Engineer: How does a small helical binder grip a site where greasy side chains lie among acidic and polar ones? The target is a HicB family protein from Gammaproteobacteria.

Target sequence: MLQRYPVDLTLAEDGTIVAQAVDLPEALTFGDTEAEALATVRDALHVALTGYLEDRRDIPAPSRPKRGQQSIALDPTTALKLGIYRGMREHGITQAALAEQLAIDARQVRRILDLDHNTRLDHLEAALAVVGKRLVIDLVDRVA

Starting binder: RREALKRILQQFLDGAFTDDDALDEAIEMFEDEAKKSSGRFLLFYEIAVEVLKERRDEQRARKAAEAAQ

In silico complex, binder last:
Amino acid sequence: MLQRYPVDLTLAEDGTIVAQAVDLPEALTFGDTEAEALATVRDALHVALTGYLEDRRDIPAPSRPKRGQQSIALDPTTALKLGIYRGMREHGITQAALAEQLAIDARQVRRILDLDHNTRLDHLEAALAVVGKRLVIDLVDRVA
Amino acid sequence: RREALKRILQQFLDGAFTDDDALDEAIEMFEDEAKKSSGRFLLFYEIAVEVLKERRDEQRARKAAEAAQ
């Protein structure tokens, strides 16, 4: 299950909707509609998460949503890269060890862990396997 | 308008960035965001910076008063 981060939304008197990710308070922004505010804070959350990976920090786990909070899902590629990163930290797997096991160079490992790089799904699956994870995909009908 | 937005940002930033180093880092981060921004985003992040700087000034004044005792 891809993780969802809870967000707080508050409507200002001028119609501005302020949004913040609960677990990464630096992800703070706004939009003119609820949908825009959610999209904008999702982008801010992405930038904040990039900083955690760059700084080699533990990524805050999503809090349980409280009543009245909405949530945002990370896009699938970002969620998989975070899973690889978390798996590496959980098992003490270095970037050098990942490179060796995948038979790729250090630049390619950095690309896998780069939330802004477009990494192929088969490369993500291979990296997940090294950290002991298997990808399961499920498709459900949209509710229209 | 500005006052209403400032009150909301005070609520959102309350309890965040509570230690001195985290507060300084957050101020720098929102200052950098403001530099990259224009229009309404510039105003938004300038207010966030103002809120955090006011909190830092209050903390520093309290520490100075305590040190003088």

Analyst: It has to cover nonpolar patches on the strands while accommodating nearby charges. All structures and binding effects here are computed estimates, untested by experiment.

Engineer: Binder R7 grazes target E13, and loop residue F17 rests on target P25 and E26. If I introduce R to K at position 7 and F to M at 17, does binding go down?

Analyst: Yes, predicted binding drops sharply, and no reliable pose emerges. Losing a ring against proline may hurt, but the two changes can't be separated.

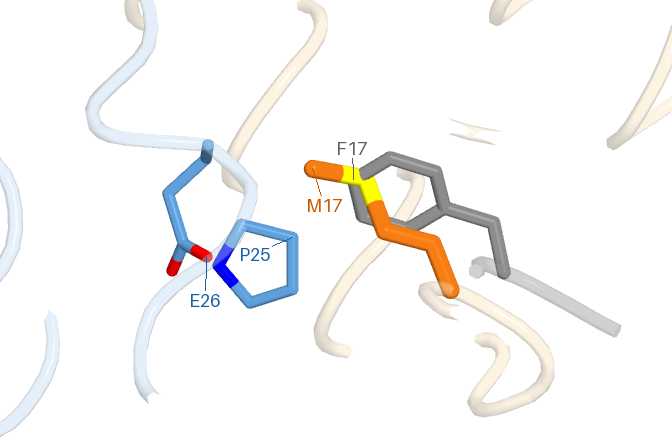
F to M at 17 near target P25 and E26, with the old side chain gray, the new one orange and target residues blue. Each close-up shows one of several predicted models, with close polar atoms joined by dashes; the text follows the consensus of the predictions, so the two can differ.

Engineer: Binder F12, in helix 1, covers target D8, T10, V18, A19, Q20 and L28. Tell me whether F to L at position 12 affects binding.

Analyst: It doesn't appear to in the model. Leucine keeps only the V18 packing and a backbone hydrogen bond to Q20, which may suffice. We keep F12.

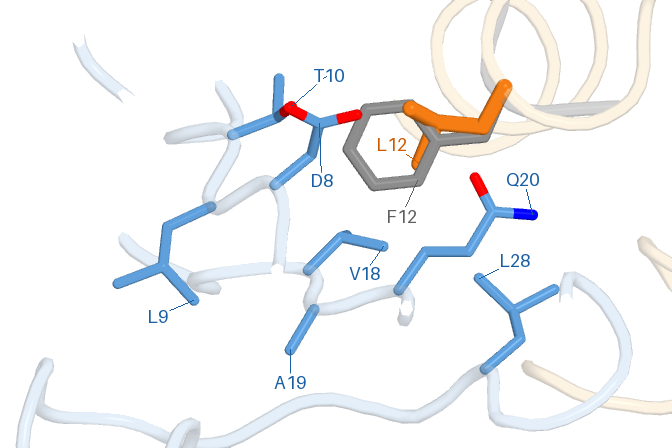
F to L at 12 near target T10, V18 and Q20.

Engineer: Binder Y45, in helix 3, hydrogen-bonds to target T29 and the L28 backbone. Quick question: does Y to L at position 45, with F to V at 12, improve binding?

Analyst: No, it's predicted to bind worse. V12 touches target T10, V18 and Q20 without the hydrogen bond, L45 has no lasting contact, and binder L13 leaves target L28. Either change could be responsible.

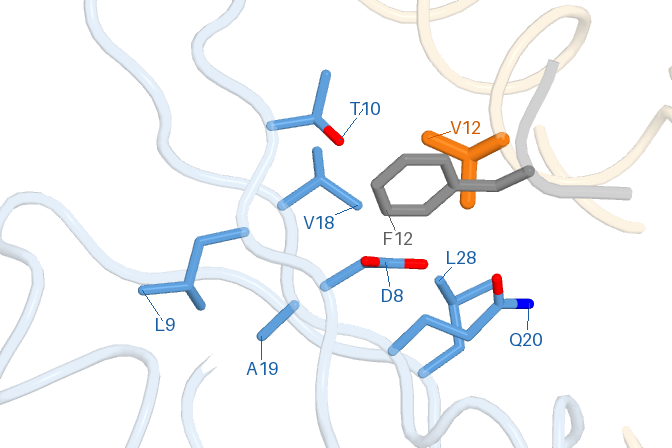
F to V at 12 near target T10, V18 and Q20.

Engineer: If I introduce F to W at position 12, on that same strand patch, does binding fall?

Analyst: Yes, steeply in the prediction, with no trustworthy pose. The larger ring system probably doesn't fit.

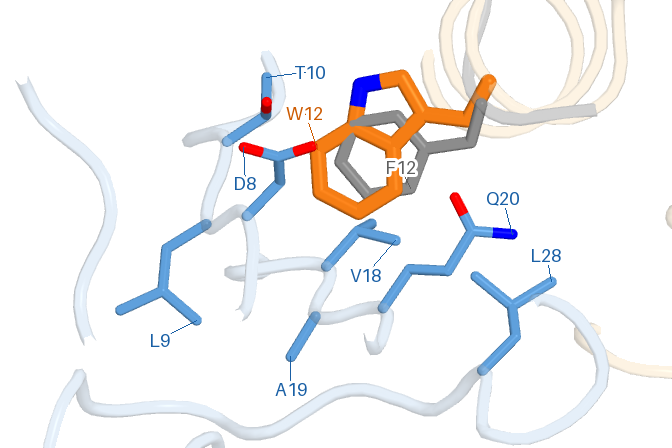
F to W at 12 near target V18, Q20 and L28.

Engineer: Binder F41, in helix 3, lies against target F30. Tell me whether F to V at position 41 matters, alongside F to R at 17, by target P25.

Analyst: It seems to: modelled binding weakens greatly, and the pose is uncertain. Both changes remove aromatic packing, so neither takes the blame alone.

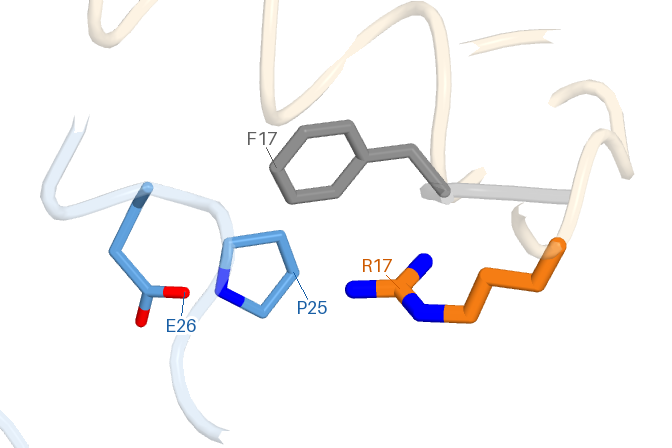
F to R at 17 near target P25 and E26, with the mutant laid onto the earlier pose.

Engineer: Binder I8 sits on target T10, A12 and V18. Does I to V at position 8 help, with Y to F at 45 removing the hydroxyl beside target T29?

Analyst: No, predicted binding stays about the same, so neither is kept. V8 has the same partners, F45 brushes target L28, and binder L5 reaches target T16. Y45's hydrogen bonds look dispensable in this combination.

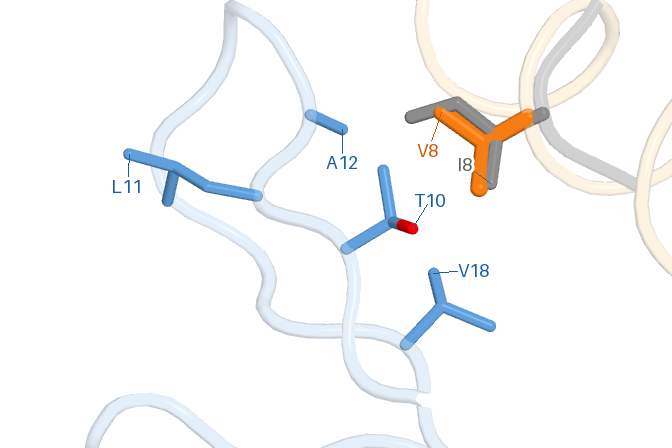
I to V at 8 near target T10, A12 and V18.

Engineer: If I introduce Y to R at position 45, next to target L28 and T29, does binding go down?

Analyst: Yes, heavily in the model. Arginine only skims T29. Since phenylalanine was tolerated, the ring may matter more than the hydroxyl.

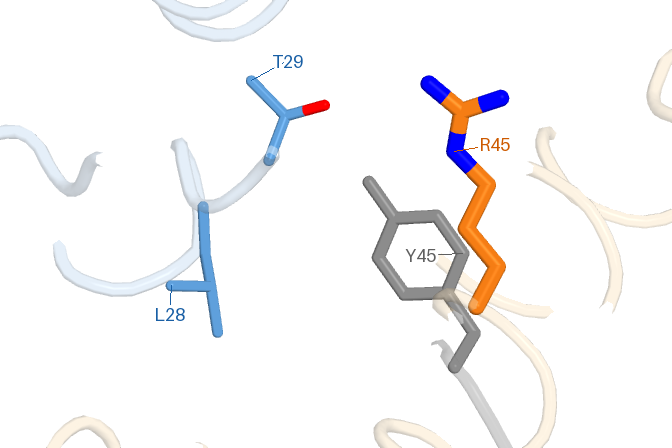
Y to R at 45 near target L28 and T29.

Engineer: Tell me whether F to R at position 41, against target F30, affects binding.

Analyst: It seems to: predicted binding improves, and this becomes the working design. R41 still lies on F30, so contacts alone don't explain the gain. Arginine can stack on rings, and its charge may suit this acidic target.

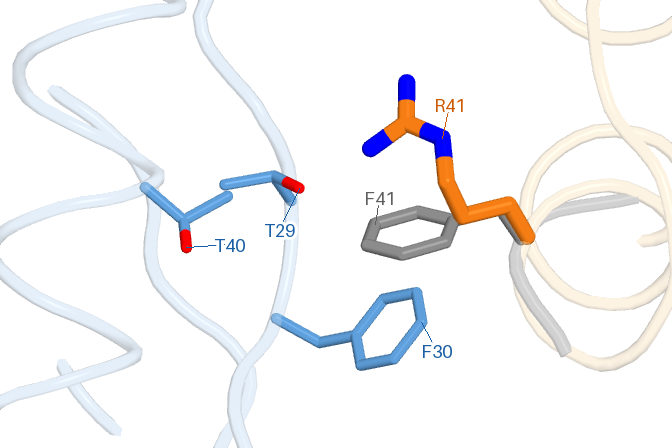
F to R at 41 near target T29, F30 and T40.

Engineer: Binder E25, in helix 2, has no consistent partner. Does E to F at position 25 make it bind better?

Analyst: No, computed binding is about level, so E25 stays. F25 reaches target E26, G51, Y52, D55 and R57, while binder I8 and F12 each lose a contact. More contact needn't mean a better design.

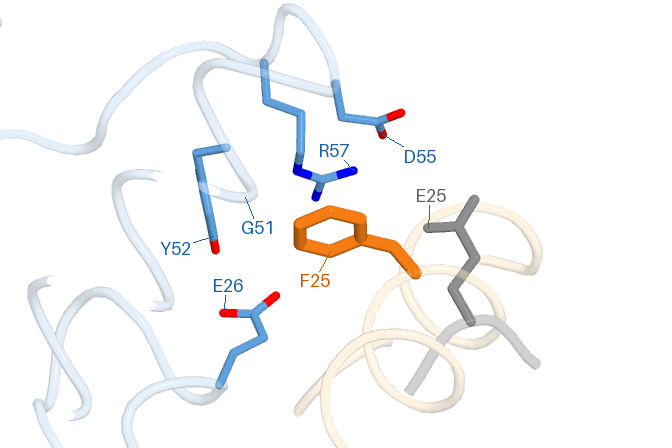
E to F at 25 near target E26, Y52 and R57.

Engineer: Binder F44, in helix 3, spans target V18, L28, T29 and F30. If I introduce F to L at position 44, does binding drop?

Analyst: Yes, the predicted loss is large. Leucine retains only T29, and binder F12, L13 and Y45 lose interactions too. The ring probably seats both helices on the strands.

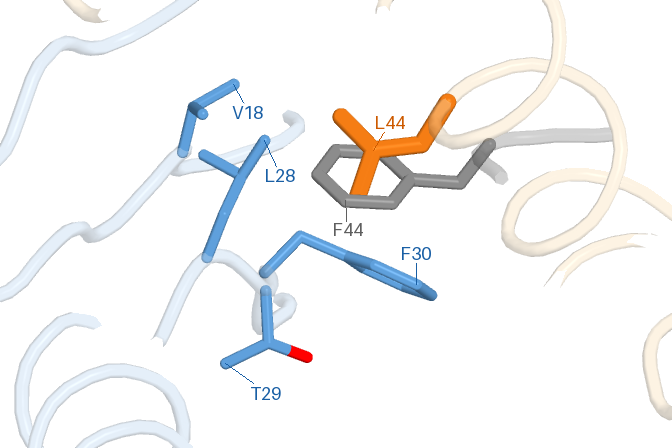
F to L at 44 near target V18, L28, T29 and F30.

Engineer: The binder's F30 touches target E26 and L28, and R41 touches the target's F30. Tell me whether F to W at position 30 plus R to F at 41 affects binding.

Analyst: It seems to: modelled binding weakens. Both keep their partners, but binder F12 loses its bond to target Q20. Undoing R41 could account for the decline, leaving tryptophan's effect unclear.

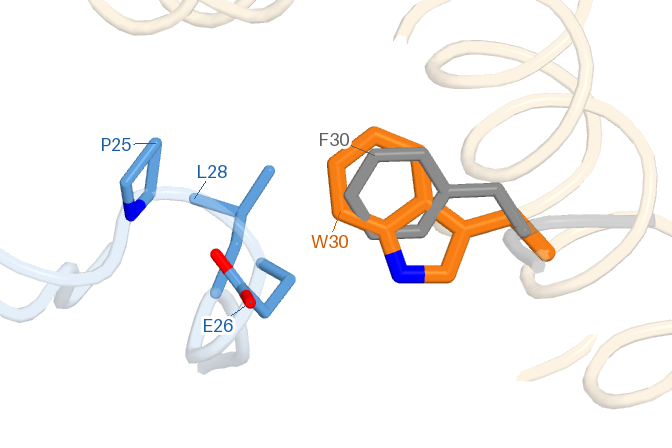
F to W at 30 near target P25, E26 and L28.

Engineer: Binder L9 leans on target L28, and F17 on P25 and E26. Do L to Y at position 9 and F to I at 17 help?

Analyst: No, the prediction is much worse, without a dependable pose. Tyrosine may crowd L28, or isoleucine may poorly replace the ring.

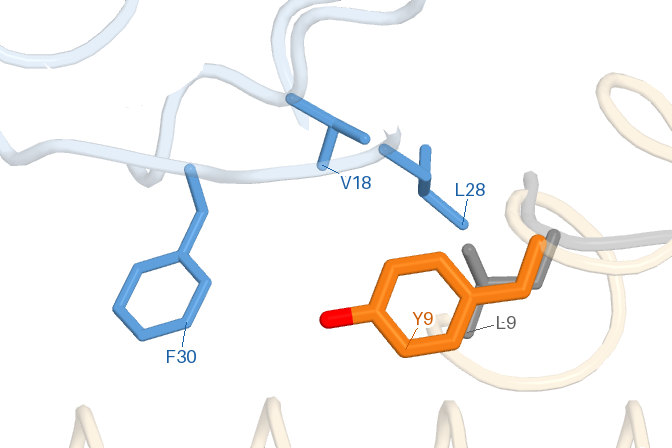
L to Y at 9 near target V18, L28 and F30.

Engineer: Binder F12 and F44 share target V18 and L28. If I introduce F to T at position 12 and F to L at 44, does binding go down?

Analyst: Yes, drastically in the model, and no convincing pose forms. L44 was already costly alone, so threonine's share is unknown.

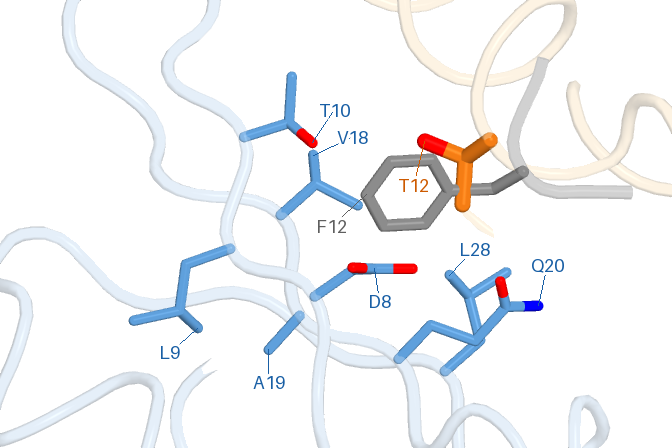
F to T at 12 near target V18, Q20 and L28.

Engineer: Binder A16 touches target P25. Binder R40 hydrogen-bonds to target T16, lies on F30 and forms a salt bridge with D32. Tell me whether A to S at position 16 with R to Y at 40 matters.

Analyst: It seems to: predicted binding weakens greatly. S16 stays on P25, while Y40 bonds to target D14 and T16 and still covers F30. Losing the salt bridge is a plausible cause, though serine may contribute.

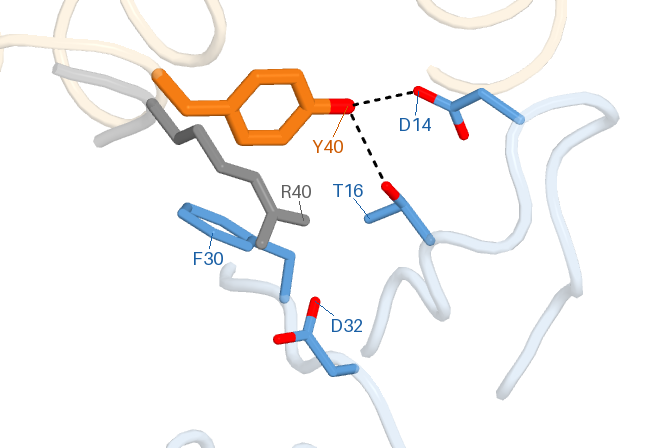
R to Y at 40 near target D14, T16, F30 and D32.

Engineer: Binder F30 and F44 both contact target L28. Do F to N at position 30 and F to Y at 44 improve binding?

Analyst: No, it's expected to bind far worse. N30 makes only glancing contact, and Y44 trades V18 and L28 for hydrogen bonds to target D14 and T16. Together the polar groups may pull the binder off its nonpolar footing.

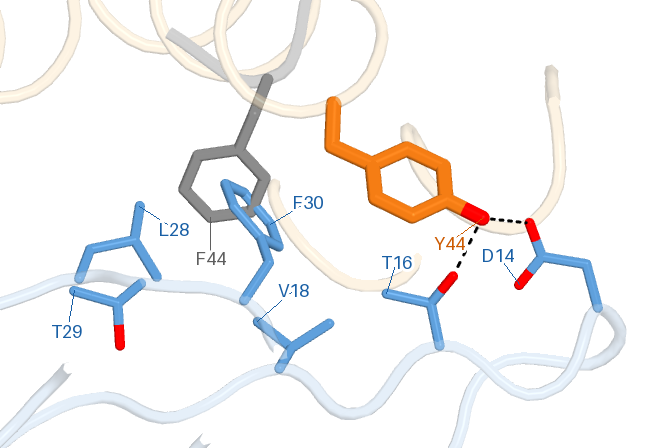
F to Y at 44 near target D14, T16, V18 and L28.

Engineer: Binder R1 now has no stable contact, and M29, in helix 2, touches target E26. If I introduce R to S at position 1 and M to F at 29, does binding go down?

Analyst: No, predicted binding goes up, and both join the working design. S1 grazes target D14, while F29 adds target V47 and A48. Binder E25 pairs with target R57, and R41 hydrogen-bonds to target T29. The added nonpolar packing is a likely reason, but neither change is isolated.

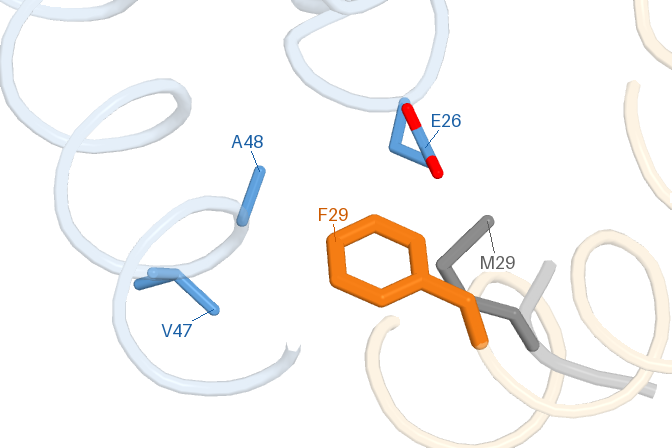
M to F at 29 near target E26, V47 and A48.

Engineer: Binder L13, in helix 1, sits against target L28. Tell me whether L to K at position 13 affects binding.

Analyst: It seems to: computed binding falls sharply. Lysine finds no lasting partner, and binder F12 loses its bond to target Q20. A charge probably suits this greasy spot poorly.

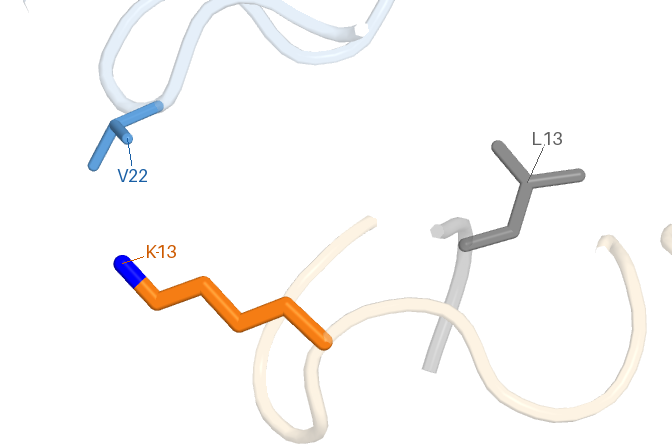
L to K at 13 near target V22, with the old binder laid onto the new pose.

Engineer: Which design comes out best?

Analyst: The one carrying S1, F29 and R41, predicted to bind better than the start, with a confidently modelled interface.

Its sequence: SREALKRILQQFLDGAFTDDDALDEAIEFFEDEAKKSSGRRLLFYEIAVEVLKERRDEQRARKAAEAAQ

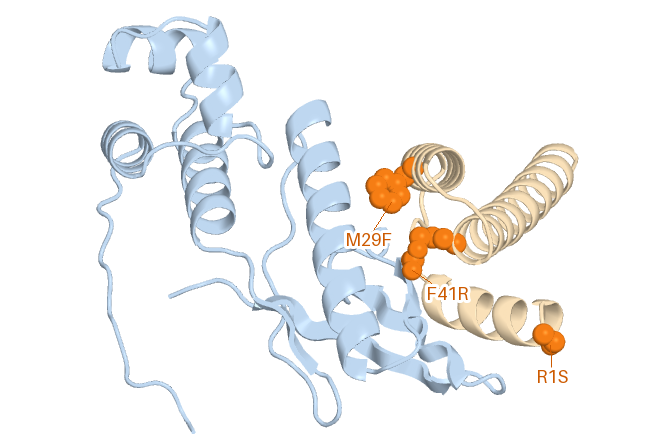
The final complex, with the target pale blue, the binder pale orange and side chains differing from the start as orange spheres.

Engineer: So what does this target want?

Analyst: The predictions favor nonpolar cover over target V18 and L28: binder F44, L13, and phenylalanine or leucine at 12. They favor a ring at 45 and arginine at 41, beside the target's F30. Evidence from paired changes also supports keeping binder F17, F30 and R40, and placing F29 against target V47 and A48. They argue against tryptophan at 12, leucine at 44, lysine at 13 and arginine at 45.